Scientist: The target is an AraC-type arabinose-binding/dimerisation domain-containing protein.

Its sequence is: MADTGPDGGDRTDVPRVLGNSADITAGAPATSGTLWKLDLPDRGLDSNIIALPPHGTIGAHHGADVDVLVHVLTGNGTVTTEQSTVDLHPGALLWMPRRSRREFQAGPEGLRYLTVHQHREIGGLMPTVRQAVS

The starting minibinder is: MTYKEIYEKLEKIFGENLEKAIEFGVKASVKLIKIAKKKGDKETEKKAKKILKDVLDNMESADLMMIFFQNLFKAAEPYKDEFEDFYLDVINQ

The predicted pose of the binder on its target:
Amino acid sequence: MADTGPDGGDRTDVPRVLGNSADITAGAPATSGTLWKLDLPDRGLDSNIIALPPHGTIGAHHGADVDVLVHVLTGNGTVTTEQSTVDLHPGALLWMPRRSRREFQAGPEGLRYLTVHQHREIGGLMPTVRQAVS
Amino acid sequence: MTYKEIYEKLEKIFGENLEKAIEFGVKASVKLIKIAKKKGDKETEKKAKKILKDVLDNMESADLMMIFFQNLFKAAEPYKDEFEDFYLDVINQ
Repeated sequence: MADTGPDGGDRTDVPRVLGNSADITAGAPATSGTLWKLDLPDRGLDSNIIALPPHGTIGAHHGADVDVLVHVLTGNGTVTTEQSTVDLHPGALLWMPRRSRREFQAGPEGLRYLTVHQHREIGGLMPTVRQAVS
Repeated sequence: MTYKEIYEKLEKIFGENLEKAIEFGVKASVKLIKIAKKKGDKETEKKAKKILKDVLDNMESADLMMIFFQNLFKAAEPYKDEFEDFYLDVINQ
């Protein structure tokens, strides 16, 4: 369903502007989470704009089986890897290899950043998850 | 063990195993919704429903899953004693 009719406004097979990151990050919420998510059908990429409030954290963890490119939009903080703790400032490009261990710490201004990674089809819900939501 | 120790052990498990993190996120959110409804706690019910949706929408992201667990532990804080056995069962798997 690439062409949705004469107005063409809903076509998914042509380039289109999805938003403006300055507008999206201007009203950052008080809790950690996503401000924006790429959720178009049939996408080859997943992407989020993630916000951490002042002094917010993402505890140490291993990433999924996809490489992630990070672009810091506003605020500041650090990422701690297996080798070092690295400062994050607006404009930073951070490469996070698949399964890498990382921990994030936002500074006094919080931290807002874009993530991009390969979209992978998640099969049907795991039986336990399907049962819990029903 | 203390709740600090419980939370640290859970975060370690979920930081190392995304499948277990997703399963926990769904089950814990559903449990919190039921508790909040029983108590008439509309604000907690709303928070728990949002967390459940966030977990289900973002199963591809370990980073976001860690955020959602932190949000879940905060939302469940008023009822942490009702979660204790559930948390210990996960730790002892």

Colleague: Every complex here is a model, and the binding outcomes are predictions from those models rather than measurements.

Scientist: What happens with the binder swaps K27->L, N58->S, E60->Q and M66->S?

Colleague: That candidate is predicted to bind far worse, so the starting design stays. Binder Q60 loses the salt bridge to target K37 and hydrogen-bonds to target H119 instead. The small S66 only grazes target I58, G59 and H61, which methionine covered. Lost charge pairing and lost packing could both contribute.

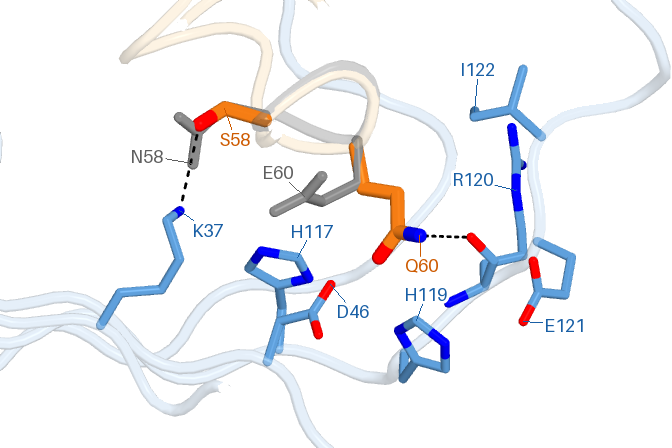
E60->Q and N58->S near target K37, H119 and I122, with old side chains gray, new ones orange and target residues blue. In every panel, a dashed line is a polar contact in that particular model; some don't hold up in repeat predictions, and the text doesn't count them.

Scientist: How about V26->F, D57->T, L64->V and M66->F?

Colleague: Predicted binding is about the same, and the swaps are not kept. Binder V64 still meets target T34 and I50, F66 covers the same patch as methionine, and F26 extends to target V133. These sites seem to tolerate other hydrophobic shapes.

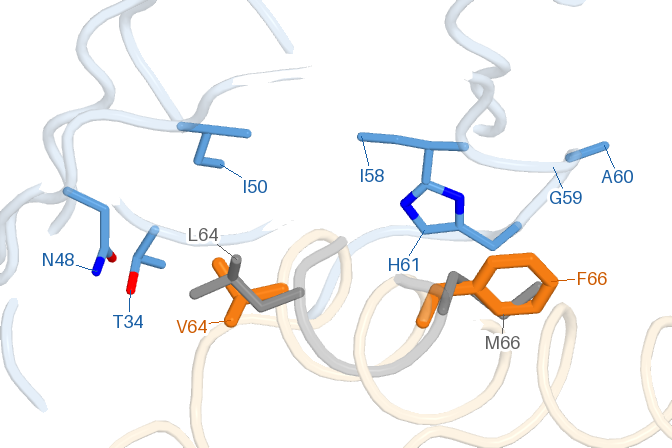
M66->F and L64->V with target T34, I50, I58 and H61.

Scientist: And G15->S with D63->I?

Colleague: The calculation strongly disfavors them. Binder S15 keeps the backbone hydrogen bond to target H62. On the binder's fourth helix, D63 had a hydrogen bond to target H61 and a salt bridge to target R102, whereas isoleucine just rests against target I50. That looks like a poor trade, though the serine may also cost something.

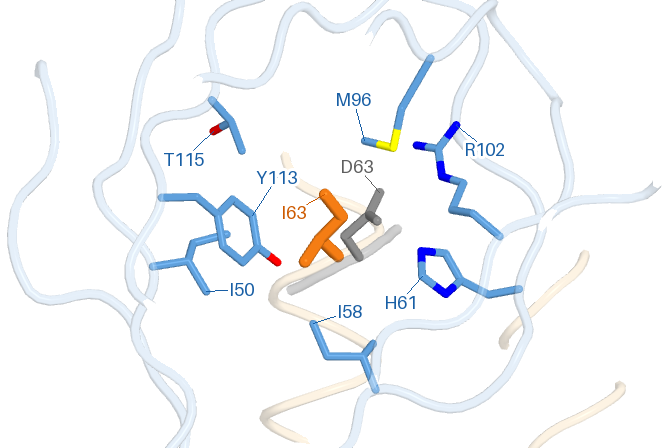
D63->I among target I50, H61 and R102.

Scientist: What do F68->Y and N71->K do?

Colleague: This candidate is predicted to bind better and becomes the best design so far. Binder Y68 brushes target T34, where phenylalanine had no steady contact, and K71 keeps asparagine's hydrogen bond to the backbone of target S32. Some neighboring packing is lost, so the contacts don't readily explain the gain.

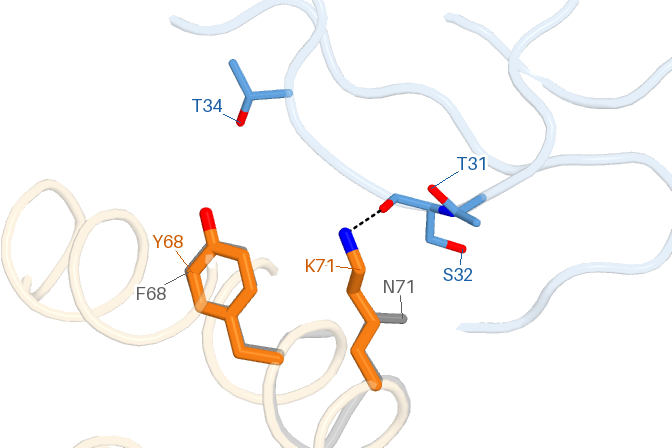
N71->K and F68->Y beside target T31, S32 and T34.

Scientist: Building on that, what about E19->R and Y68->Q?

Colleague: The prediction hardly moves, and neither swap is kept. Binder R19 lies against target M126 just as glutamate did, while Q68 gives up the faint contact with target T34. Neither the charge at 19 nor the ring at 68 appears essential.

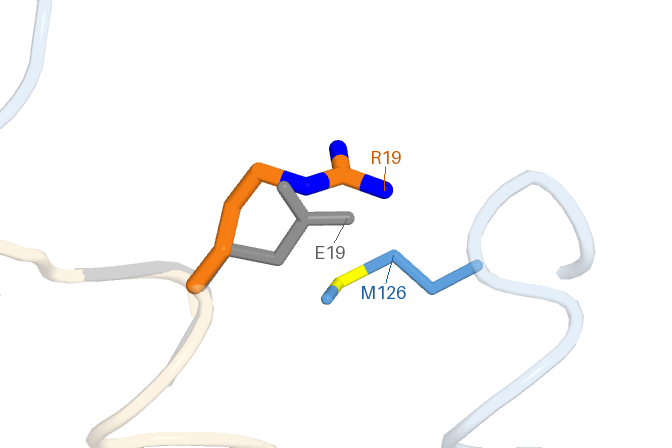
E19->R next to target M126.

Scientist: Suppose the swaps are D63->F and Q70->M.

Colleague: Predicted binding is far worse. Binder F63 fits among target I50, I58, M96, F104 and Y113, but loses aspartate's hydrogen bond and salt bridge. Binder M70 also drops glutamine's hydrogen bonds to target T57. Broad hydrophobic contact apparently fails to make up for those polar interactions.

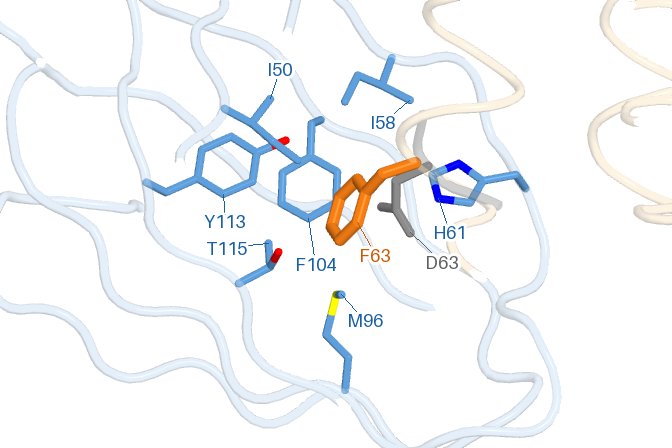
D63->F among target I50, I58, M96, F104 and Y113.

Scientist: What about E11->Q, K34->R, D54->E and E60->D?

Colleague: The calculation favors this candidate, and all four swaps carry forward in the best design so far. In the preceding design, binder loop residue E60 lay against target I122. The shorter D60 forms a salt bridge with target K37 and a hydrogen bond with target H117, despite the like charge of target D46 nearby. Binder Q11 settles against target G59, while R34 and E54 make no steady contact. D60 is a plausible source of the gain, but its effect isn't isolated.

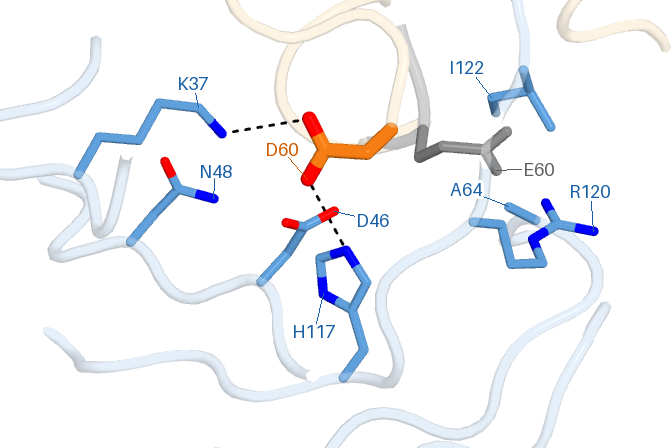
E60->D with target K37, D46, H117 and I122.

Scientist: From there, how do L18->H and I67->H fare?

Colleague: They are heavily disfavored. Binder H18 only skims target A64, as leucine did. H67 still meets target I58 but loses isoleucine's contact with target S32, and binder K71 loses a hydrogen bond to target T31. A polar ring may fit poorly where the aliphatic I67 sat.

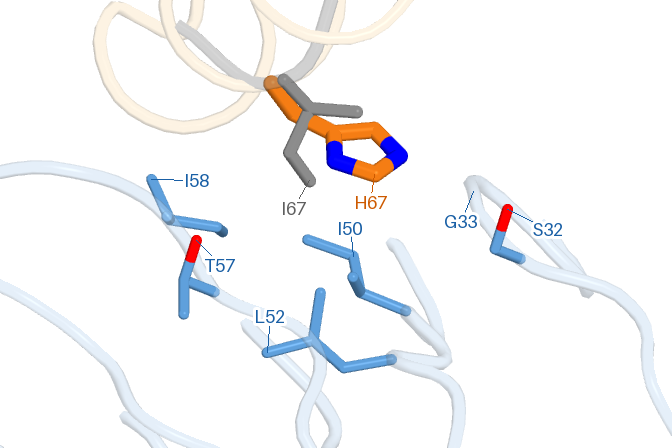
I67->H near target S32 and I58.

Scientist: And E19->L, V26->T, N58->Q and D63->F together?

Colleague: That combination is predicted to bind far worse. Binder F63 again exchanges its polar partners for hydrophobic ones. Binder Q58 and D60 both let go of target K37, while L19 and T26 make only glancing contacts. The damage may be spread over several sites.

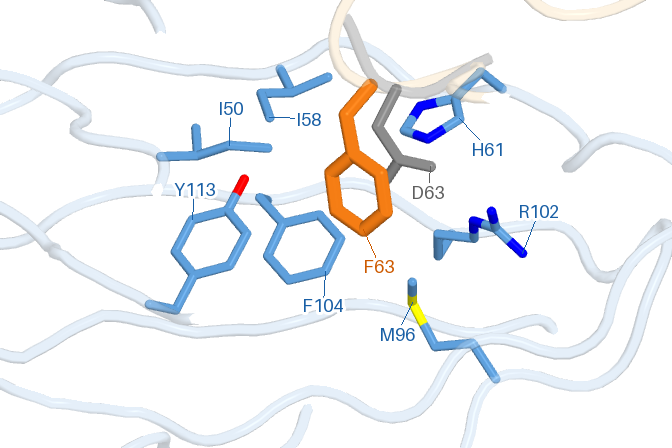
D63->F with target H61, R102, F104 and Y113.

Scientist: What comes of E23->D, M59->R, L64->S and Q70->L?

Colleague: A large drop in predicted binding. Binder R59 loses methionine's packing against target G123 and V129. S64 hydrogen-bonds to target T34 but gives up leucine's contact with target G33 and I50, and D23 and L70 disengage. Making the hydrophobic positions 59 and 64 polar probably contributes.

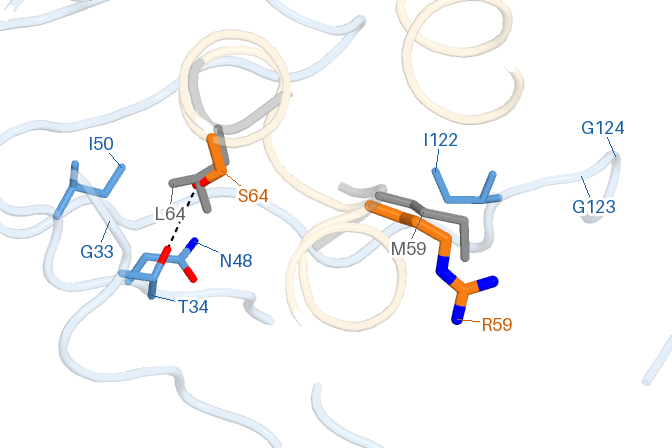
L64->S and M59->R near target T34, I50, I122 and G123.

Scientist: How about L18->W, I22->G, A62->T and K71->N?

Colleague: The calculation rates it about level, so the best design so far stands. Binder G22 loses contact with target M126, and N71 loses the bond to target T31. Meanwhile W18 reaches target A64 and I122, and T62 also meets target A64. Gains and losses may cancel.

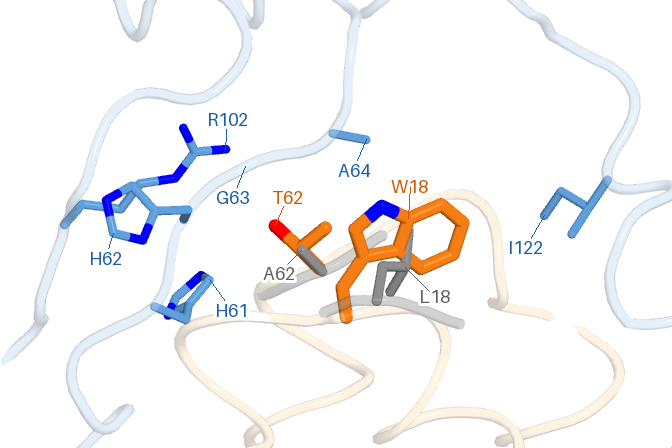
A62->T and L18->W beside target G63, A64 and I122.

Scientist: What about E19->F with I22->V?

Colleague: That pair is predicted to bind worse. Both positions, on the binder's second helix, shift from target M126 to target L125. This might be a less snug fit, but the contacts don't settle it, since the previous candidate tolerated losing I22.

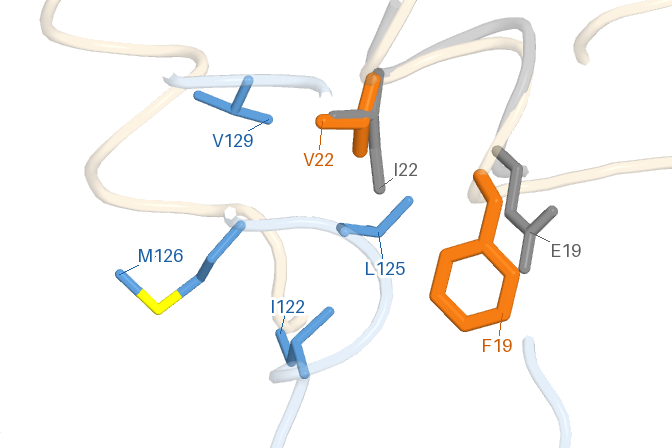
I22->V and E19->F with target L125 and M126.

Scientist: And G15->H, D57->E, N58->T and A62->H?

Colleague: They are strongly disfavored. The binder has no reliable modeled placement, so new contacts can't be read. Before, the small binder residues G15 and A62 sat against target H62 and G63, and N58 bonded to target K37. Histidines could crowd that close approach to the target loop.

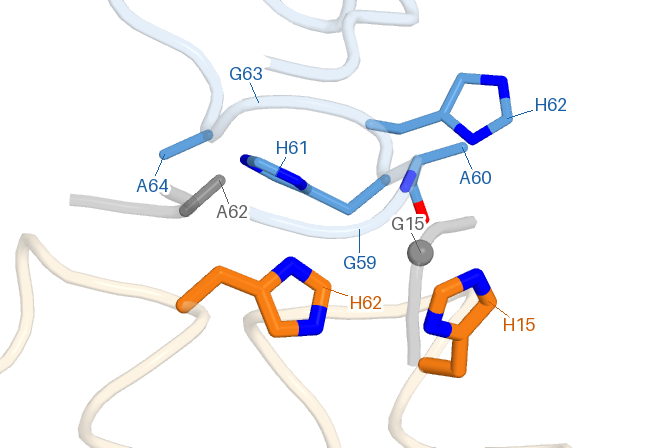
G15->H and A62->H by target H61, H62 and G63.

Scientist: How do Q11->E, M59->D, K71->Q and K80->E come out?

Colleague: Far worse in predicted binding. Binder E11 gains a salt bridge to target R101, but D59 loses methionine's packing, Q71 loses target T31, and the backbone bond from binder G15 to target H62 disappears. E80 stays off the interface. As with arginine, a charge at 59 seems a poor substitute for methionine.

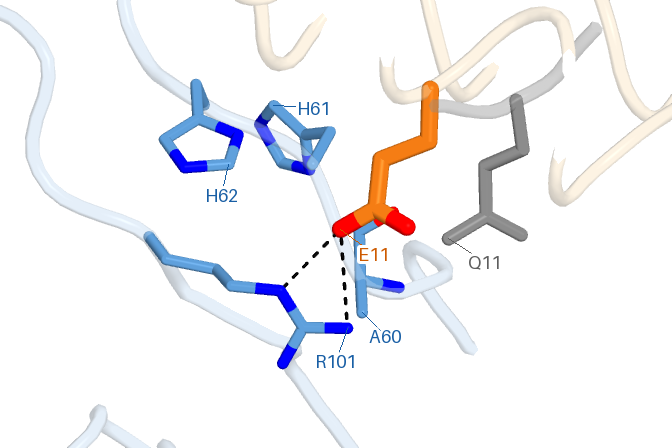
Q11->E near target A60, H61 and R101, with the old binder laid onto the new pose.

Scientist: What about Q11->G, E23->F, L56->Y and I67->E?

Colleague: The calculation disfavors this candidate by a wide margin. Binder F23 and Y56 lie against target T128 and V129, respectively, but G11 leaves target G59 and the G15 backbone bond is lost. E67 hydrogen-bonds to target S32, yet places a charge against hydrophobic target I58, which may be costly.

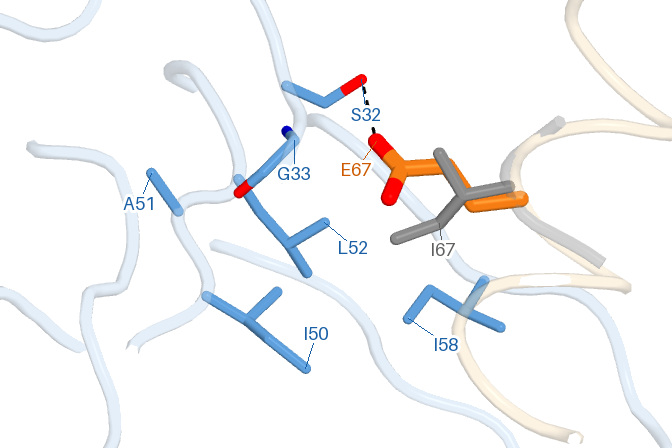
I67->E beside target S32 and I58.

Scientist: Take Q11->S, G15->S, M59->I and D63->H. What then?

Colleague: The candidate is predicted to bind much worse. Binder H63 hydrogen-bonds to target Y113 but abandons target H61 and R102. I59 shifts to target M126, and binder D60 loses its bonds to target K37 and H117. The new hydrogen bond seems insufficient to replace that polar network.

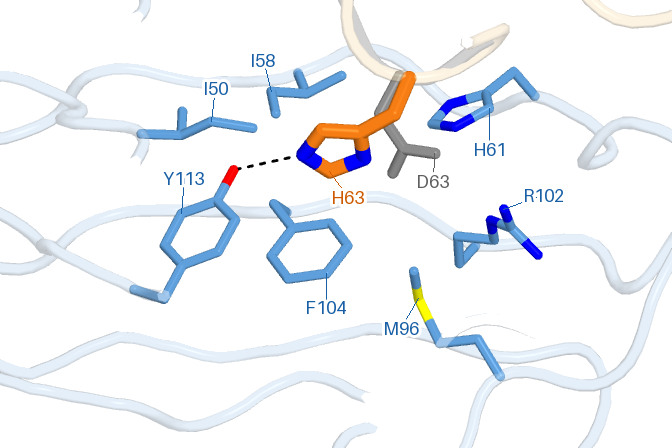
D63->H among target H61, R102, F104 and Y113.

Scientist: And G15->A with A62->S?

Colleague: Predicted binding is worse. Binder A15 keeps the backbone bond to target H62 and touches target H61, to which S62 adds a hydrogen bond. However, binder M66 and Q70 both lose their hold on target G59. Even small additions here may nudge the fourth helix out of place.

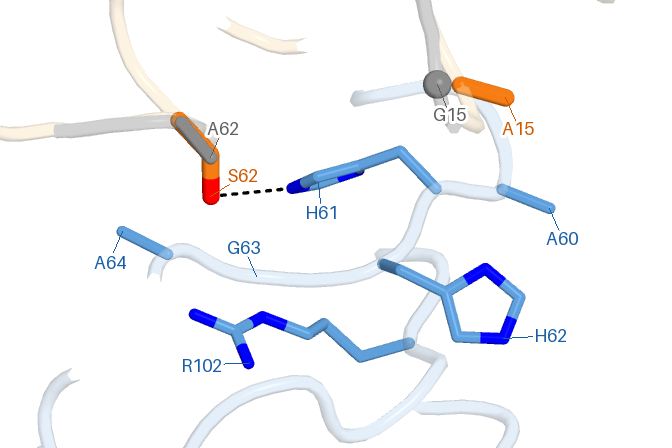
A62->S and G15->A with target H61, H62 and G63.

Scientist: What do L64->Y, M66->N, Q70->Y and K71->Y give?

Colleague: A strongly disfavored candidate, whose position on the target is too uncertain for assigning contacts. Binder L64 and M66 had covered target I50 and I58, while Q70 and K71 bonded to the target backbone. Changing so much of this helix face probably spoils its fit.

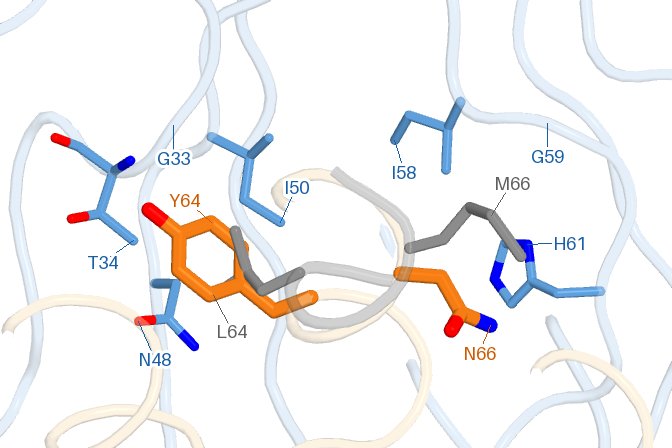
M66->N and L64->Y near target T34, I50 and I58, with the variant laid onto the earlier design's pose.

Scientist: How about G15->K and D63->G?

Colleague: They are predicted to make binding far worse. Binder K15 keeps its backbone bond but brings a positive charge near target R101. Binder G63 has no side chain to engage target H61 and R102. Repulsion and the missing carboxylate could each matter.

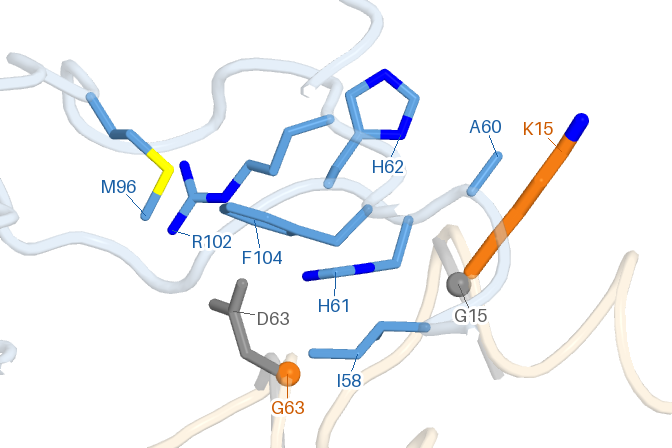
G15->K and D63->G with target H61, H62 and R102.

Scientist: Which design is best overall?

Colleague: The one carrying E11->Q, K34->R, D54->E, E60->D, F68->Y and N71->K. It is predicted to bind far better than the start, and its interface is modeled with confidence.

Its sequence is: MTYKEIYEKLQKIFGENLEKAIEFGVKASVKLIRIAKKKGDKETEKKAKKILKEVLDNMDSADLMMIYFQKLFKAAEPYKDEFEDFYLDVINQ

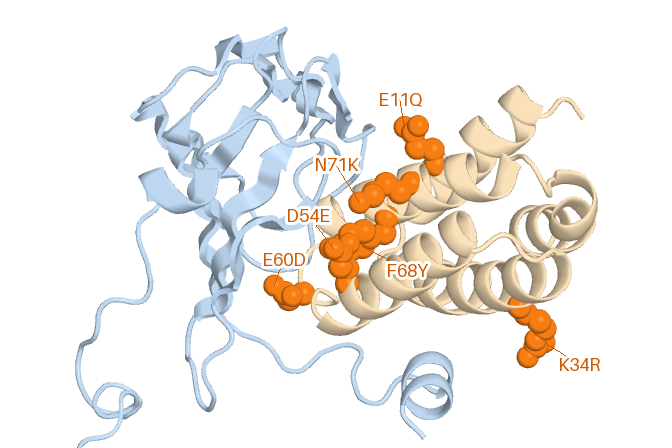
The whole final complex, with the target pale blue, the binder pale orange and side chains that differ from the start as orange spheres.

Scientist: So what does this target want from a binder?

Colleague: The predictions favor polar anchors alongside hydrophobic packing, mainly on the binder's fourth helix and the loop before it. Binder D63 pairs with target H61 and R102, binder D60 with target K37 and H117, and binder N58 also bonds to that lysine. Hydrophobic side chains suit binder positions 59, 64, 66 and 67, which cover target V129, I50 and I58. Hydrogen-bonding side chains at binder 70 and 71 reach the target backbone around T57 and S32. Glycine is preferred at binder 15, where the two backbones meet, along with a compact residue at 62.

The calculation disfavors candidates that replace binder D63, enlarge G15, put a charge at 59, make 64, 66 or 67 polar, or make 70 hydrophobic. Those swaps always come with others, so each preference is an inference. Across these predictions, extra contact is seldom favored when it costs the polar anchors.